Side-chain swaps in a nanobody against an XRE family regulator

The target was an XRE family transcriptional regulator from Alteromonadales.

Target sequence: MQVKSFFTERLKQARQSMKISQKDLGIKIGIDPGSASGRMNHYETGRHMPDIAILKKMATELNVPVNYFFCESEESATLACLIDKLDENGKRKLIQLLQAK

Starting nanobody, numbered sequentially rather than by an antibody scheme: QVQLQESGGGLVQAGESLRLSCAASGGTSSISAMGWFRQAPGKEREFVASINLLLERTYAMDFVKGRFTISRDNSKNTLYLQMNSLKPEDTAVYYCAATEKVRFGLDEKSAEYWGQGTQVTVSS

Predicted starting complex, target first:
């Protein structure tokens, strides 16, 4: 699968889970209200790829880590979100668990 | 073994509401996602909405946005689909599905457990 198709599916799923429109998400990340709907639709259909600054703002508004957008598998996307919820101690414990395997 | 039983289907007039229920039993603690699919006559079964139980996030197709709401009860053993403003196009057999696999989204290939379906018929 191509990076573009992972990104569009991940963006759409995260946006829908936050129950916000393409326009509202665009406004929240700082896109002019007059163009927010169109620009967000281009990101979500893969017509344009957002730059890093836009990706970081999307991640914050959608409550997902930036790497979520590029997880190729469903399992990896879920893990990225779960790991992001851990504090430093929790991440350290998880690293130790995985190294023991 | 996980078993799913749908209920709440029936015949209604366009514009009316129905609430579908899906009771889950038999080792439900390992279920990671649940959702609803539907199959209209002569069409492929299609995804409607799901809930990811690990992330506590819901997903729904755009064609039902604003009209259908997926939820579950406090026991987390019953999944609901509240269907408002029903249209004749919503006529279908509605299936409850679930998986124990770690999945971000639920699709037909990842669904491991299926109910028998409940008929929803919307007349004009």
């Amino acid at each position: 699968m191509q990076v573009k198709s992972f990104f569009t599916e991940r963006l759409k799923q995260a946006r829908q889970s936050m129950k916000i429109s393409q326009k509202d998400l665009g406004i929240k990340i700082g896109i002019d209200p007059g163009s927010a709907s169109g620009r967000m639709n281009h990101y979500e259909t893969g017509r344009h790829m957002p730059d890093i600054a836009i990706l970081k703002k999307m991640a914050t508004e959608l409550n997902v880590p930036v790497n979520y957008f590029f997880c190729e598998s469903e399992e990896s996307a879920t893990l990225a979100c779960l790991i992001d919820k851990l504090d430093e101690n929790g991440k350290r414990k998880l690293i130790q668990l995985l190294q023991a395997k | 073994q996980v078993q799913l039983q749908e209920s709440g289907g029936g015949l209604v007039q366009a514009g009316e509401s129905l609430r579908l229920s899906c009771a889950a039993s038999g080792g439900t603690s390992s279920i990671s996602a649940m959702g609803w699919f539907r199959q209209a006559p002569g069409k492929e079964r299609e995804f409607v909405a799901s809930i990811n139980l690990l992330l506590e996030r819901t997903y729904a197709m755009d064609f039902v946005k604003g009209r259908f709401t997926i939820s579950r009860d406090n026991s987390k053993n019953t999944l609901y689909l509240q269907m408002n403003s029903l249209k004749p196009e919503d006529t279908a057999v509605y299936y409850c599905a679930a998986t124990e696999k770690v999945r971000f989204g639920l699709d037909e290939k990842s669904a491991e457990y299926w109910g028998q379906g409940t008929q929803v018929t919307v007349s004009s």

All structures and effects on binding described here were computed predictions, and none was measured.

1. With V102→I in place, predicted binding was about the same as for the starting design. In the binder's CDR3, valine had rested against the target's E75 and T78, and isoleucine met the same residues. Its extra carbon apparently fitted without adding much, and valine was retained.

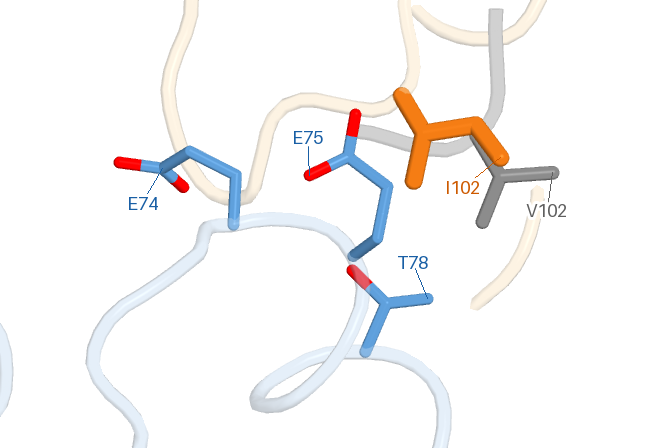
V102→I near target E74, E75 and T78, with the old side chain gray, the new one orange and target residues blue. Each close-up shows one of several predicted models, with close polar atoms joined by dashes; the text goes by what most predictions agree on, which may be fewer bonds.

2. For the F104→Y variant, computed affinity fell. The binder's F104, also in CDR3, had nestled against target Q13, Y68 and A77, with its backbone hydrogen-bonded to E74. The variant could not be placed reliably on the target. Tyrosine adds only a hydroxyl, which suggested that this site had little room for a polar group at the ring's tip. The swap was dropped.

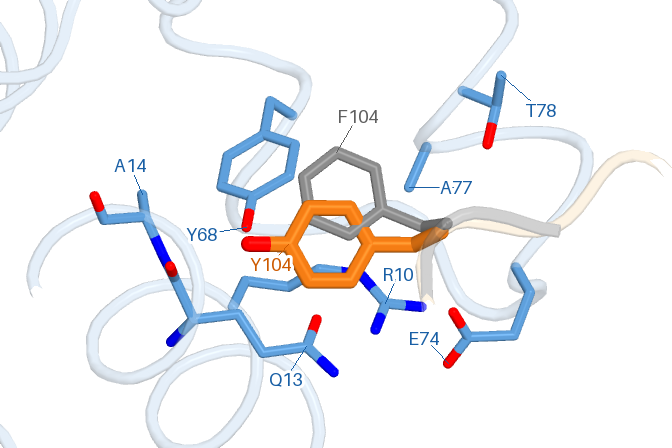
F104→Y, overlaid on the earlier pose, among target Q13, Y68, E74 and A77.

3. With L55→F/F104→L applied, modelled binding was reduced, and the pair was discarded. The binder's CDR2 residue L55 had covered target T78, C81 and L82, a largely nonpolar helical patch. Both replacements were hydrophobic, yet no dependable binding mode emerged. Shape may therefore have mattered as well, although the loss could not be assigned to either swap.

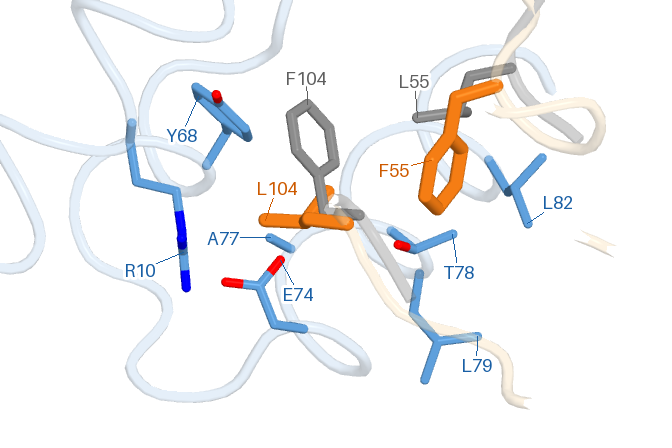
L55→F/F104→L, overlaid on the earlier pose, beside target Y68, A77, T78 and L82.

4. On making R57→P/F104→R, expected binding went down. The binder's R57, in CDR2, had hydrogen-bonded to target S17 and the backbone of L62. Proline cannot donate such bonds and restricts the loop, while arginine at 104 brought a charge to a site that had held a nonpolar ring. Either could account for the variant's uncertain placement, and neither was kept.

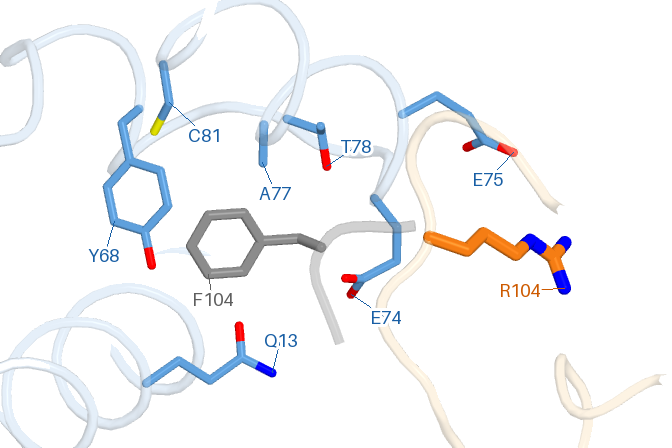
F104→R, overlaid on the earlier pose, near target Q13, Y68, E74 and A77.

5. With L54→V/Y59→H/R103→S in place, predicted binding was weaker than for the current lead, still the starting design. In CDR2, L54 had grazed target T78 and L82, and Y59 had lain against Q13 and S17, while R103 in CDR3 had leaned on E74. Every replacement was smaller, so lost surface contact was a plausible cause, but no trustworthy pose was available to check this. The set was rejected.

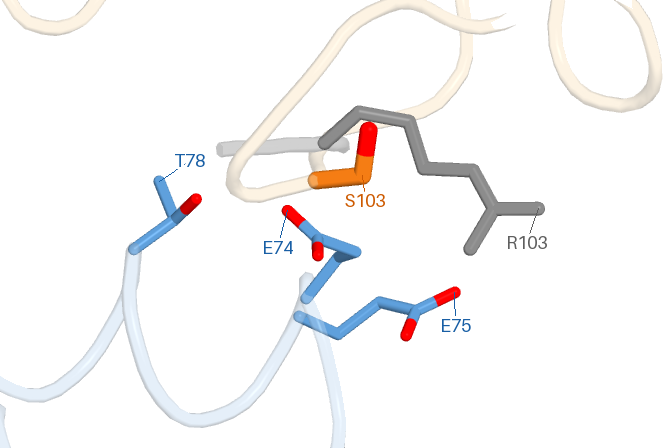
R103→S, overlaid on the earlier pose, near target E74, E75 and T78.

6. For the T58→Q/F104→H variant, computed affinity fell, and the lead stood. The binder's T58 had only brushed target Q16, S17 and K19, whereas F104 had been well engaged. Histidine's smaller, more polar ring may have been a poor match for target Y68 and A77. The variant's position was unresolved, however, and glutamine could also have contributed.

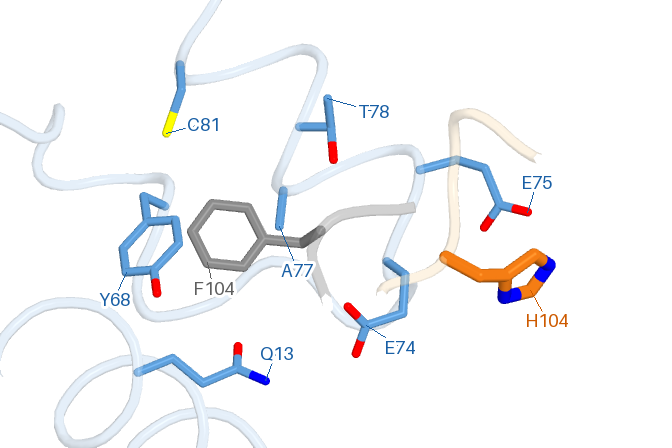
F104→H, overlaid on the earlier pose, among target Q13, Y68, E74 and A77.

7. With R57→W/S110→D applied, modelled binding was greatly enhanced, and this variant became the current lead. In place of arginine's hydrogen bonds to target S17 and L62, tryptophan spread across A14, S17, V64, Y68 and C81, a mostly nonpolar surface well suited to a broad indole ring. The binder's T58 gained backbone and side-chain hydrogen bonds to target K19, and its Y59 bonded to the backbone of Q13, although its F104 lost contact with Y68. Position 110 in CDR3 made no lasting contact before or after. Tryptophan was thus the likelier source of the gain, but the swaps were not separated.

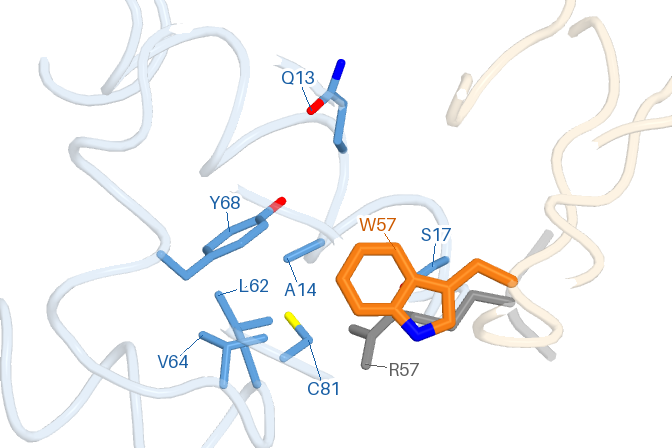
R57→W among target A14, S17, L62, V64, Y68 and C81.

8. On making Y59→R/R103→G/F104→L, expected binding went down, and the lead was retained. The binder's Y59 had bonded to the target's Q13 backbone and lain along Q13, Q16 and S17, but arginine merely skimmed Q16. Glycine at 103 exchanged a salt bridge with target E75 for a backbone hydrogen bond to T78. Leucine at 104 kept phenylalanine's contacts and also reached target R10 and Y68, so the damage probably lay elsewhere. In addition, the binder's T58 lost its backbone bond to K19, and its D107 came near the like-charged target E74.

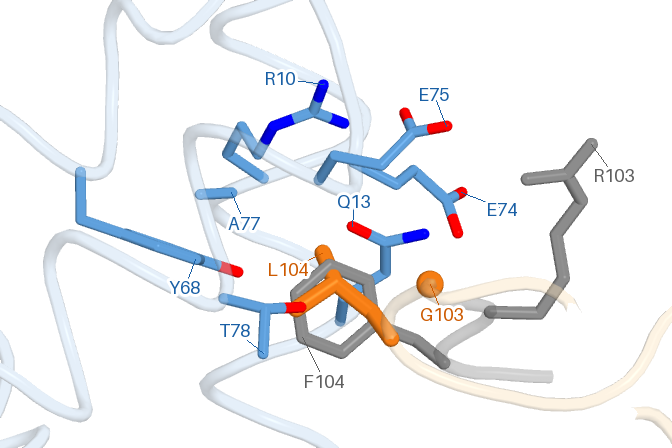
R103→G/F104→L near target R10, Q13, Y68, E74, E75 and T78.

9. With I31→L/N52→Q in place, predicted binding was about the same as for the current lead. Position 31 in CDR1 had no persistent contact in either form. In CDR2, asparagine had only just reached target T78, whereas the longer glutamine hydrogen-bonded to it, and the binder's F104 regained Y68. These contacts brought no clear benefit, perhaps because a surface hydrogen bond largely replaces one to water. The pair was not adopted.

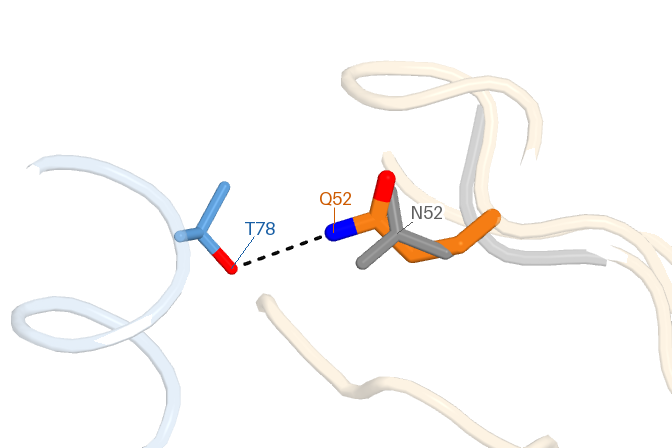
N52→Q beside target T78.

10. For the L55→H/W57→Q variant, computed affinity fell sharply. The binder's L55 and W57 had together covered the target surface running from A14 and V64 to C81 and L82, both touching C81. With polar residues at these positions, no credible complex was obtained. This was consistent with a hydrophobic core to the interface, without showing which residue mattered more. Both swaps were dropped.

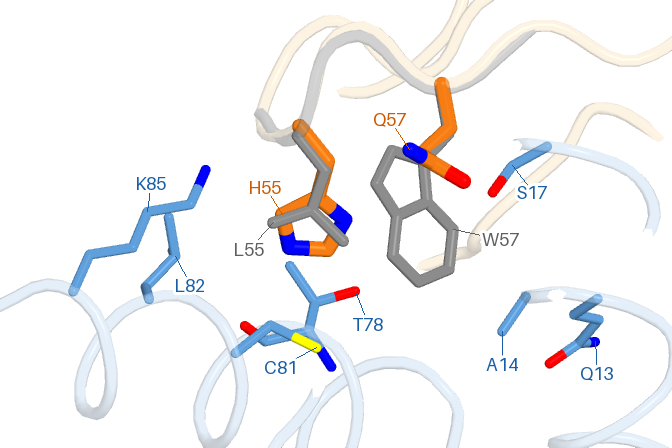
L55→H/W57→Q, overlaid on the earlier pose, near target A14, S17, T78, C81 and L82.

11. With V102→I applied, now alongside W57, modelled binding was maintained. Isoleucine again met target E75 and T78 as valine had, while the binder's F104 picked up R10 and Y68. As in round 1, the two branched side chains seemed interchangeable, and the lead was unchanged.

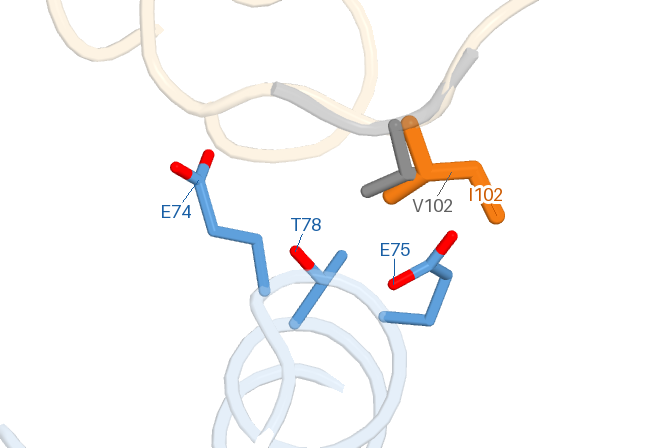
V102→I beside target E74, E75 and T78.

12. On making L55→G/V102→F/F104→Y, expected binding went down steeply, and the variant, whose placement was doubtful, was discarded. Glycine removed the side chain that had covered target T78, C81 and L82. Phenylalanine added bulk where valine had met E75 and T78, and tyrosine repeated the swap disfavored in round 2. Their shares of the loss could not be distinguished.

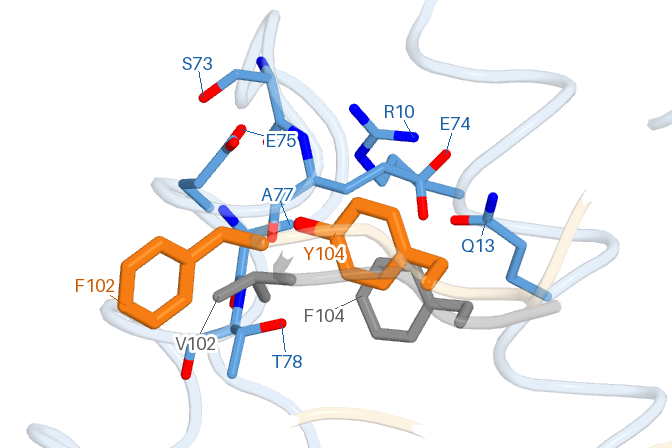
V102→F/F104→Y, overlaid on the earlier pose, near target Q13, E74, E75, A77 and T78.

13. With L55→I/Y59→K/F104→Y in place, predicted binding was far weaker than for the current lead, which was retained. Isoleucine branches closer to the backbone than leucine and may have fitted less well against target T78, C81 and L82. Lysine lacked the ring that had lain along Q13, Q16 and S17. No reliable pose emerged, and the tyrosine at 104, already unfavorable alone, prevented a separate verdict on either.

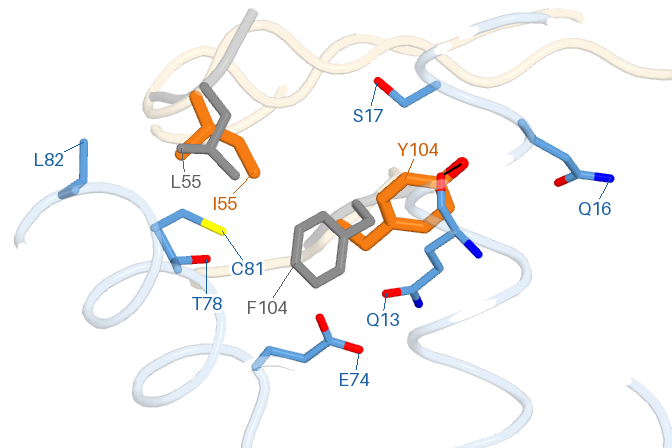
L55→I/F104→Y near target Q13, E74, T78, C81 and L82.

14. For the L55→R variant, computed affinity fell sharply. Arginine still touched target T78 and C81 and formed a salt bridge with E74, but it gave up L82. The binder's T58 also lost its backbone bond to K19, and its Y59 lost both its bond and its side-chain contact with Q13. The new charge pair apparently could not repay the loss of nonpolar fit and the disturbance along CDR2, so leucine stayed.

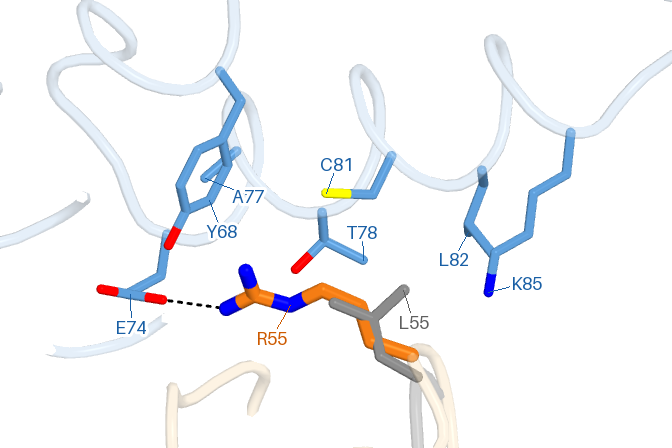
L55→R near target E74, T78, C81 and L82.

15. With N52→Q/E56→G/V102→I applied, modelled binding was enhanced, and all three swaps entered the lead. The binder's Q52 hydrogen-bonded to target T78, I102 kept valine's contacts with E75 and T78, and F104 recovered Y68. Position 56 had no stable contact in either form. Since the other swaps had appeared in neutral variants, glycine may have helped by easing the CDR2 turn between L55 and W57, or by removing a negative charge. It was not tested alone, and the combination may have been what mattered.

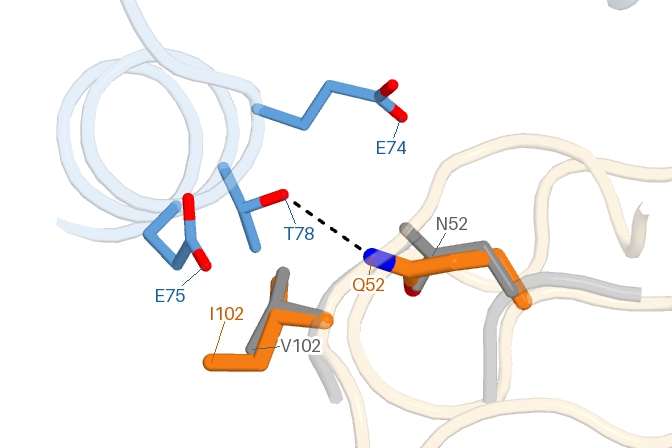
N52→Q/V102→I near target E74, E75 and T78.

16. On making G105→K, expected binding went up, and the variant became the current lead. Neither glycine nor lysine at this CDR3 position held a steady contact with the target, and the only addition was a backbone hydrogen bond from the binder's T58 to target S17. Lysine might have stiffened the loop or complemented the acidic target E74 and E75 at a distance, but the contacts did not explain the gain.

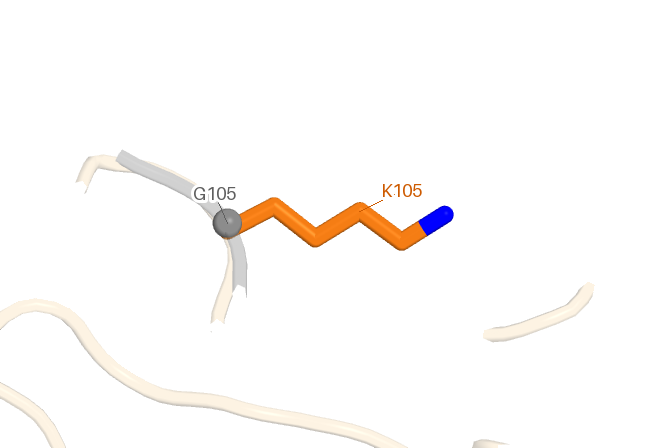
G105→K, with no target residue close enough to be drawn.

The best design carried N52→Q/E56→G/R57→W/V102→I/G105→K/S110→D. Its interface was modelled with confidence, and its predicted binding was far stronger than that of the starting nanobody.

Final sequence: QVQLQESGGGLVQAGESLRLSCAASGGTSSISAMGWFRQAPGKEREFVASIQLLLGWTYAMDFVKGRFTISRDNSKNTLYLQMNSLKPEDTAVYYCAATEKIRFKLDEKDAEYWGQGTQVTVSS

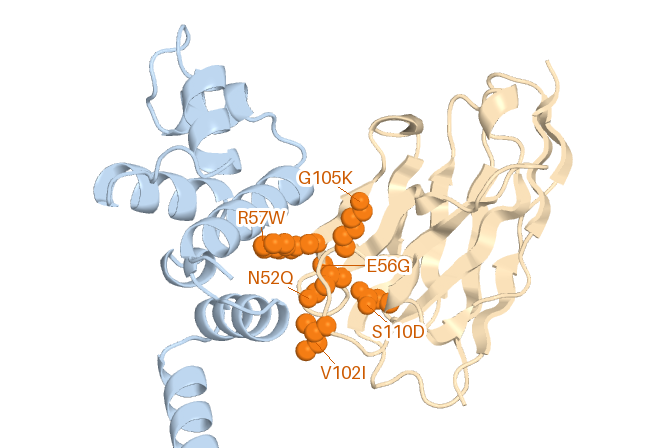
The final complex, with the target pale blue, the binder pale orange and the side chains that differ from the start as orange spheres.

The predictions favored a binder that covered the target's nonpolar helical surface with closely fitting side chains from CDR2 and CDR3. This meant leucine at 55 against target T78, C81 and L82, a large aromatic such as tryptophan at 57 across A14, V64, Y68 and C81, and phenylalanine at 104 beside Q13, Y68 and A77, with its backbone bonded to E74.

Around this core, the preferred design used the binder's T58 to hydrogen-bond to target S17 and K19, Y59 to lie along the Q13–S17 stretch, and R103 to pair with E75. Valine and isoleucine served about equally at 102, while the bond from Q52 to target T78 showed no clear benefit of its own. Lysine at 105, and possibly glycine at 56, helped without steady contact.

The clearest choices to avoid were arginine at 55, despite its salt bridge, and tyrosine at 104. Polar replacements for L55 and W57, other substitutions at 104, and loss of Y59 or R103 also accompanied weaker predicted binding, although only in combination with other swaps.